Mutating a minibinder against the SIS domain of glutamine–fructose-6-phosphate aminotransferase

The target, from Listeria innocua serovar 6a: ILDEILSSDRIHIVACGTSYHAGLVGKNLIEKMAKIPVEVHVSSEFGYNLPLMSKKPLFIFITQSGETADSRQCLVKVKELGYRTLTLTNVPGSTLDREADHSMYLYAGPEIAVASTKAYTAQISVLAVLAVSLGREIGD

The starting binder, 90 residues long: SDDDINIDDSGYSDEFILEVAEETIENMKEYGFIKSEKEAERIKKYLFYFQKYNLVYYNSSPEKQEIIYEKWEKSELGYDFPEEILKEDL

Backbone model:
């Protein structure tokens, strides 16, 4: 997975709700530490306002459930266009997990009691580690 | 200031924040993103403090959220540590 991200010239984060905000945090960290351009898109708007496509973009879908319908429509469209996809989700076997080229799983613990807040915290933690790792590899 | 951000007001226990950080680090080691235990410990320490600020944001009004995000973007909140992590063991 790291090599796939390192080979990318641009990252697009596609998400809804609190995951969109986690994406904004991730954008700031990745751009500051790794100097890779990151764009953050709302899933419901992505299909109507496609980004300018670079040579080798990577699309990251952040979804707690892995079942966000608007995000799935975006993933299908991105894959039909021939671009690489990575899903960040708490639910192995979910739709966005199964349909993305790659997946990374959150540890959100018991999903019943604090799932939204724990998922948000875990999403940011993963994106922070990603930013540090990319910065290390590129700064080498 | 009167709108000072207090990380102790996150409303979540230190154990919760550390649990998420530890699980994330173990998973990210398996994915090959973390190269050493020294790097892992530094990331864990900063995630602990960074997430307290993010949880304050999460629980704030929309007006306060804009203030917090703007200060963070300008590195005014004191948790802009990724540069230190990049320099020391990389």
């Amino acid at each position: 997975i790291l090599d796939e991200i390192l080979s990318s010239d641009r990252i697009h984060i596609v998400a809804c709700g609190t995951s969109y905000h986690a994406g904004l945090v991730g954008k700031n960290l990745i751009e500051k530490m790794a100097k890779i351009p990151v764009e953050v898109h709302v899933s419901s708007e992505f299909g109507y306002n496609l980004p300018l496509m670079s040579k080798k973009p990577l699309f990251i879908f952040i979804t707690q459930s892995g079942e966000t319908a608007d995000s799935r429509q975006c993933l299908v469209k991105v894959k039909e266009l021939g671009y690489r996809t990575l899903t960040l989700t708490n639910v192995p076997g979910s739709t966005l997990d199964r349909e993305a080229d790659h997946s990374m799983y959150l540890y959100a613990g018991p999903e019943i009691a604090v799932a939204s807040t724990k998922a948000y915290t875990a999403q940011i933690s993963v994106l922070a580690v990603l930013a540090v790792s990319l910065g290390r590899e590129i700064g080498d | 200031s009167d709108d000072d951000i207090n990380i102790d007001d996150s409303g979540y226990s230190d154990e919760f924040i550390l649990e998420v950080a530890e699980e994330t680090i173990e998973n990210m080691k398996e994915y090959g993103f973390i190269k050493s235990e020294k790097e892992a410990e530094r990331i864990k320490k900063y995630l602990f403090y960074f997430q307290k600020y993010n949880l304050v944001y999460y629980n704030s009004s929309p007006e306060k959220q804009e203030i917090i995000y703007e200060k963070w973007e300008k590195s005014e909140l004191g948790y802009d540590f990724p540069e230190e992590i990049l320099k020391e063991d990389l």

The site was mostly helical. It included the target's Val25, Leu29 and Met33, the helix running from Thr117 to Glu137, and the strand and loop around Met104. Every structure and outcome here was computed, and none was measured. Each variant was compared with its parent, the best design up to that point.

The first variant was Leu90→Asn, at the binder's C-terminus, where leucine lay against the target's Arg136. The binder's predicted hold was essentially unchanged. Asparagine found no lasting partner, suggesting that this terminal contact was worth little.

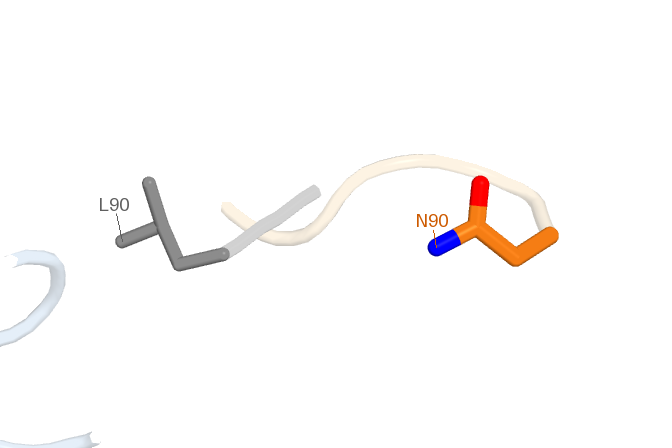
Leu90→Asn, with the old binder overlaid on the new pose, the old side chain gray and the new one orange; target residues, blue elsewhere, are too distant to appear. The close-ups each come from a single predicted structure, whose polar contacts are dashed; the discussion ignores those that don't recur across predictions.

Tyr58→Thr changed a residue in the binder's second helix that touched the target's Thr18, Thr117 and Tyr120 and hydrogen-bonded to Ser116. Predicted affinity fell. Threonine only grazed Tyr120, and was probably too short to cover the surface the ring had reached.

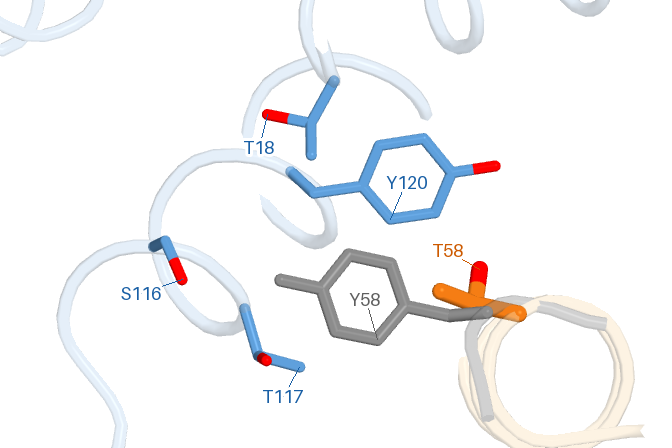
Tyr58→Thr with the target's Thr18, Ser116, Thr117 and Tyr120.

Phe50→Tyr added a hydroxyl to a ring in the same helix, seated among the target's Val25, Leu29 and Ile124. Computed affinity turned out lower. Tyrosine kept these neighbors, so the contacts alone did not explain the loss; a polar group may have been costly in so greasy a patch.

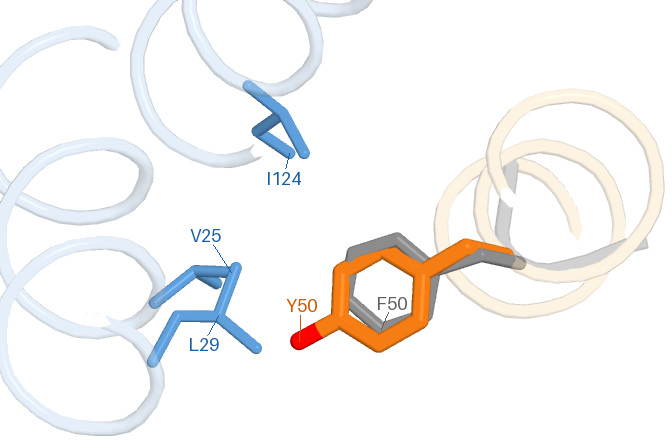
Phe50→Tyr with the target's Val25, Leu29 and Ile124.

Glu19→Asp shortened an acid in the binder's first helix that formed a salt bridge with the target's Lys118. Modelled binding held steady. Aspartate no longer made the bridge, which perhaps mattered little because water competes well for exposed charges.

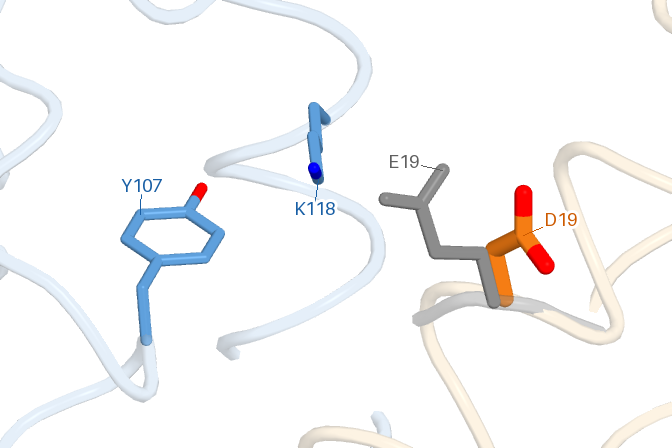
Glu19→Asp with the target's Tyr107 and Lys118.

Leu55→Met altered a second-helix residue that just brushed the target's Thr117 and Thr121. The variant was predicted to bind about as strongly as the parent. Methionine made no persistent contact, consistent with a position at the interface's edge.

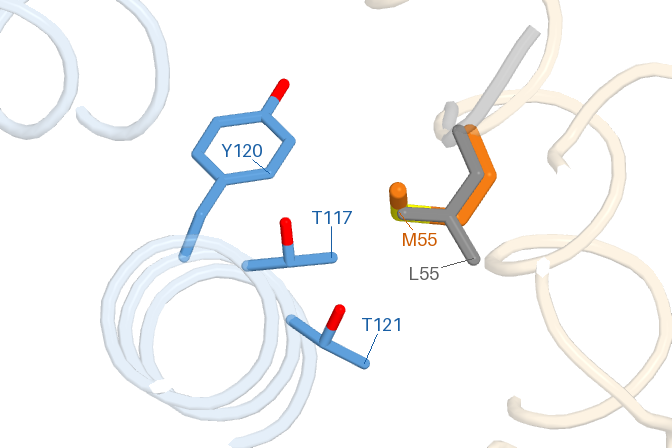
Leu55→Met with the target's Thr117, Tyr120 and Thr121.

Leu86→Lys put a charge in the binder's tail, where leucine rested against the target's Met33, Val132, Gly135 and Arg136. The modelled hold stayed much the same. Lysine kept none of these contacts, while the binder's Tyr79 met the target's Lys32, so the tail may have had alternative ways to settle.

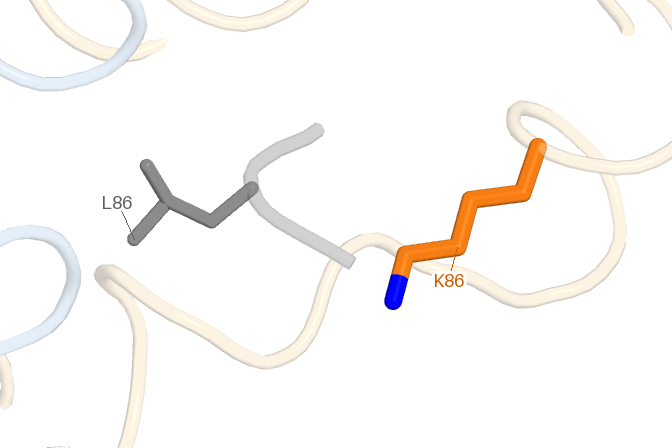
Leu86→Lys, with the old binder overlaid on the new pose and no target residue near enough to draw.

Leu90→Glu returned to the terminal leucine beside the target's Arg136. Predicted affinity stayed about where it was. Despite its opposite charge, glutamate did not pair with the arginine, perhaps because the chain end was too mobile.

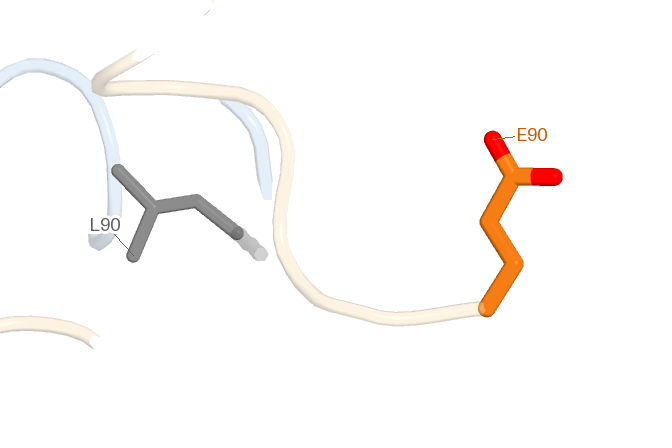
Leu90→Glu, with the old binder overlaid on the new pose and no target residue within drawing range.

Tyr57→Ala removed a second-helix ring that leaned on the target's His21 and hydrogen-bonded to it. Computed affinity came out higher, and this variant became the parent. Alanine had no stable target contact, and other interactions disappeared, including the hydrogen bond from the binder's Tyr58 to the target's Ser116. The contacts did not explain the gain, though alanine's preference for helices or relief of crowding might have contributed.

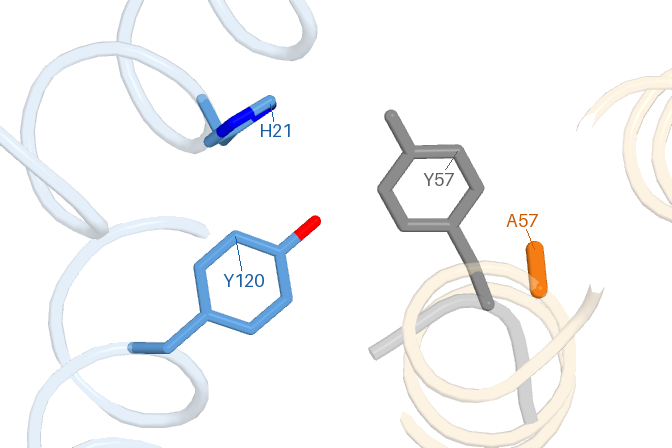
Tyr57→Ala with the target's His21 and Tyr120.

Gln51→Ile, made with Ala57 in place, changed a second-helix residue touching the target's Thr121. Predicted binding deteriorated. Isoleucine still touched Thr121, leaving the cause uncertain. In the starting design, however, glutamine had hydrogen-bonded to that residue's backbone and to Ser125, which isoleucine's side chain could not do.

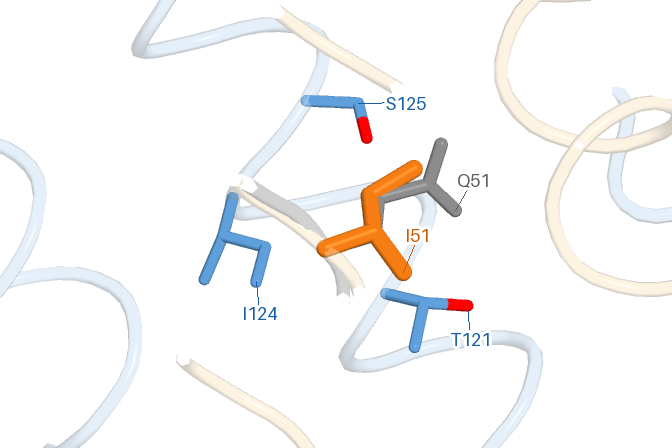
Gln51→Ile with the target's Thr121, Ile124 and Ser125.

Tyr31→Leu replaced a first-helix ring that contacted the target's Ile1 and Met104 and hydrogen-bonded to the backbone of Tyr105. The variant was expected to bind about as well as the parent. Leucine only skimmed Met104, so the tyrosine's interactions appeared dispensable.

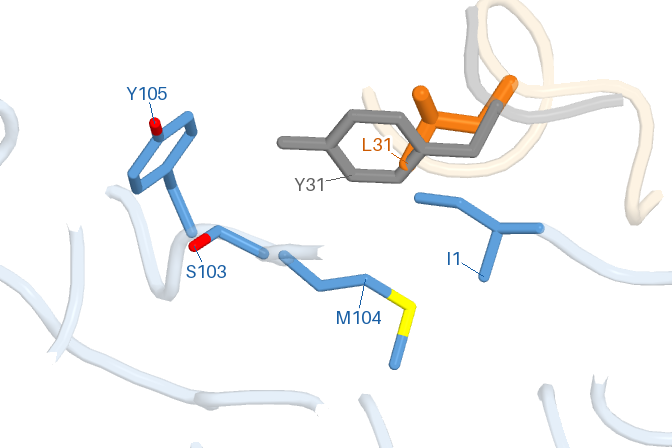
Tyr31→Leu with the target's Ile1, Ser103, Met104 and Tyr105.

Thr24→Val swapped a hydroxyl for a methyl where the first helix met the target's Ser125 and Val126. The predicted hold was effectively unaltered. Valine kept both contacts and added Ala122. The two side chains have similar shapes, which probably counted for more here than polarity.

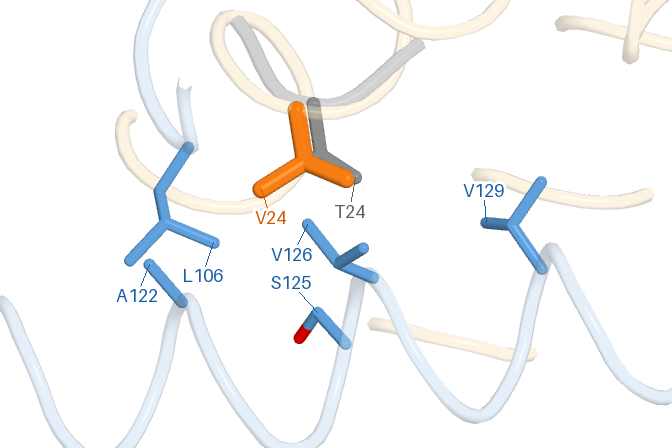
Thr24→Val with the target's Leu106, Ala122, Ser125, Val126 and Val129.

Leu55→His revisited the leucine lying lightly against the target's Thr117 and Thr121. Modelled affinity remained level. Histidine touched Thr121 and hydrogen-bonded to it, while the binder's Tyr12 lost its hydrogen bond to the target's Thr117. The changes may have cancelled, or this edge position may simply have mattered little.

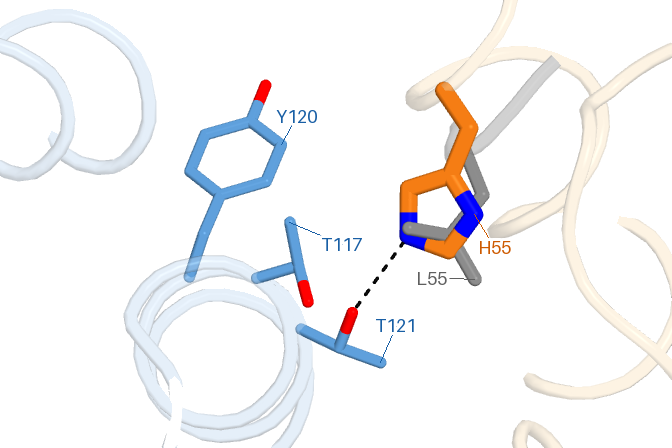
Leu55→His with the target's Thr117, Tyr120 and Thr121.

Phe50→Gly removed the ring from among the target's Val25, Leu29 and Ile124. Predicted affinity turned out far lower, and the binder could not be placed reliably on the target. Glycine presumably left a hydrophobic patch unfilled and may also have weakened the helix.

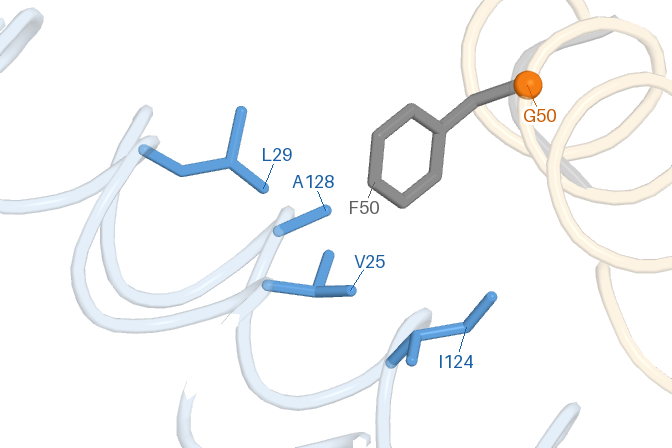
Phe50→Gly, overlaid on the parent's pose, with the target's Val25, Leu29, Ile124 and Ala128.

Phe50→Trp offered the same target residues a larger ring. Modelled binding worsened. Tryptophan kept phenylalanine's neighbors and also reached Ala128, so more contact was not enough. Together with tyrosine and glycine, it suggested a pocket suited to a wholly nonpolar ring of phenylalanine's size.

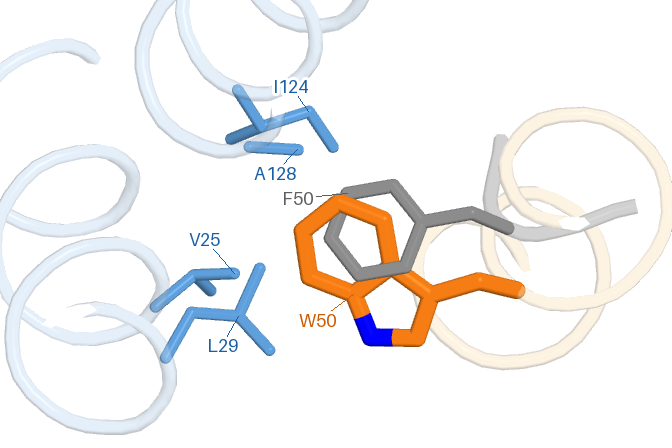
Phe50→Trp with the target's Val25, Leu29, Ile124 and Ala128.

Lys35→Asp reversed a charge in the loop after the binder's first helix, where lysine lay against the target's Arg136 despite both being positive. The variant was predicted to bind less strongly than the parent. Aspartate ended up near the target's Glu137, the pose shifted, and the binder's Tyr58 lost contact with the target's Tyr120. The mutation seemed to trade one repulsion for another while giving up lysine's packing.

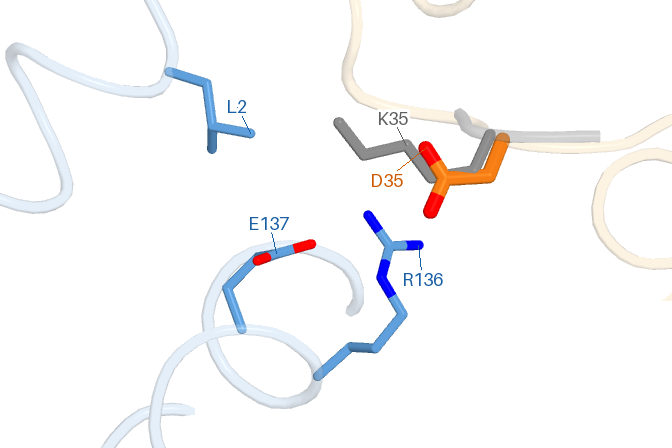
Lys35→Asp with the target's Leu2, Arg136 and Glu137.

Glu23→Ile changed a first-helix residue resting on the target's Tyr107. The predicted hold loosened. Isoleucine kept that contact, so the cause was unclear. Glutamate formed a salt bridge with the target's Lys118 in some other variants, and losing that option may have mattered.

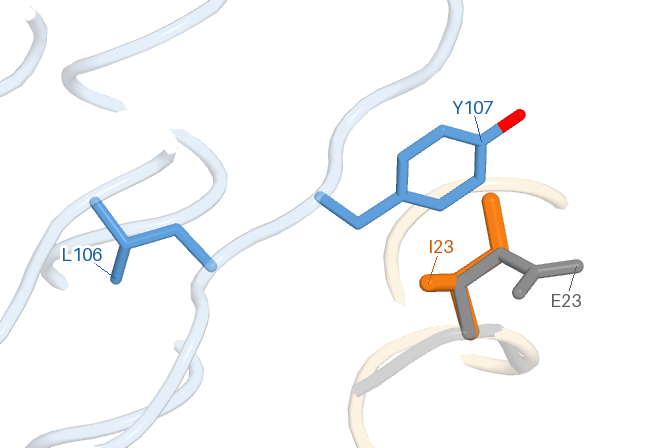
Glu23→Ile with the target's Leu106 and Tyr107.

Leu86→Ser altered the tail leucine, which in this parent touched only the target's Arg136. Predicted affinity rose, and the mutation was kept. Serine had no lasting target contact, but the binder's Tyr79 now lay against the target's Leu29 and Lys32, and its Phe16 reached Thr121. A small residue may have let the tail settle better. Lysine had also brought Tyr79 to Lys32 without a gain, albeit in a different parent, so this explanation remained tentative.

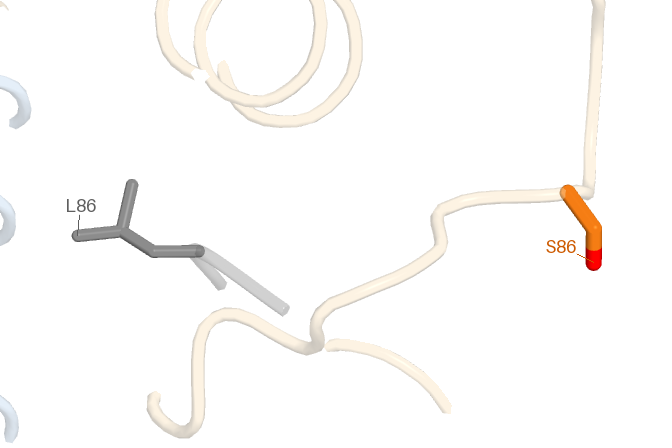
Leu86→Ser, with the old binder overlaid on the new pose and no target residue close enough to show.

The best design overall was Tyr57→Ala/Leu86→Ser, with a confidently modelled interface and far better predicted binding than the start.

Its sequence: SDDDINIDDSGYSDEFILEVAEETIENMKEYGFIKSEKEAERIKKYLFYFQKYNLVAYNSSPEKQEIIYEKWEKSELGYDFPEEISKEDL

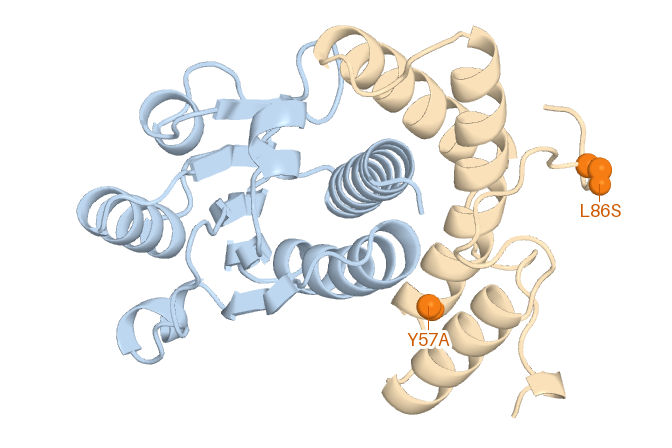
The final complex, with the target pale blue, the binder pale orange and the side chains changed by Tyr57→Ala/Leu86→Ser as orange spheres.

For this target, the predictions favored a binder with phenylalanine at position 50, filling the patch formed by the target's Val25, Leu29 and Ile124. They also preferred Tyr58 to threonine beside the target's Tyr120, Gln51 to isoleucine for the polar groups of Thr121 and Ser125, and Glu23 to isoleucine near Tyr107 and Lys118. The binder's Val20, Met28 and Phe33 supplied further hydrophobic contact, with Phe33 among the target's Ile1, Leu2, Ile5, Met104 and Leu130, although none was tested by mutation.

Binder positions 19, 24, 31, 55 and 90 tolerated the replacements tried, while 57 and 86 did best with small side chains that stayed clear of the target. The predictions argued against removing, enlarging or hydroxylating the ring at 50, and against aspartate at 35, where the target's Glu137 lay right beside the inviting Arg136.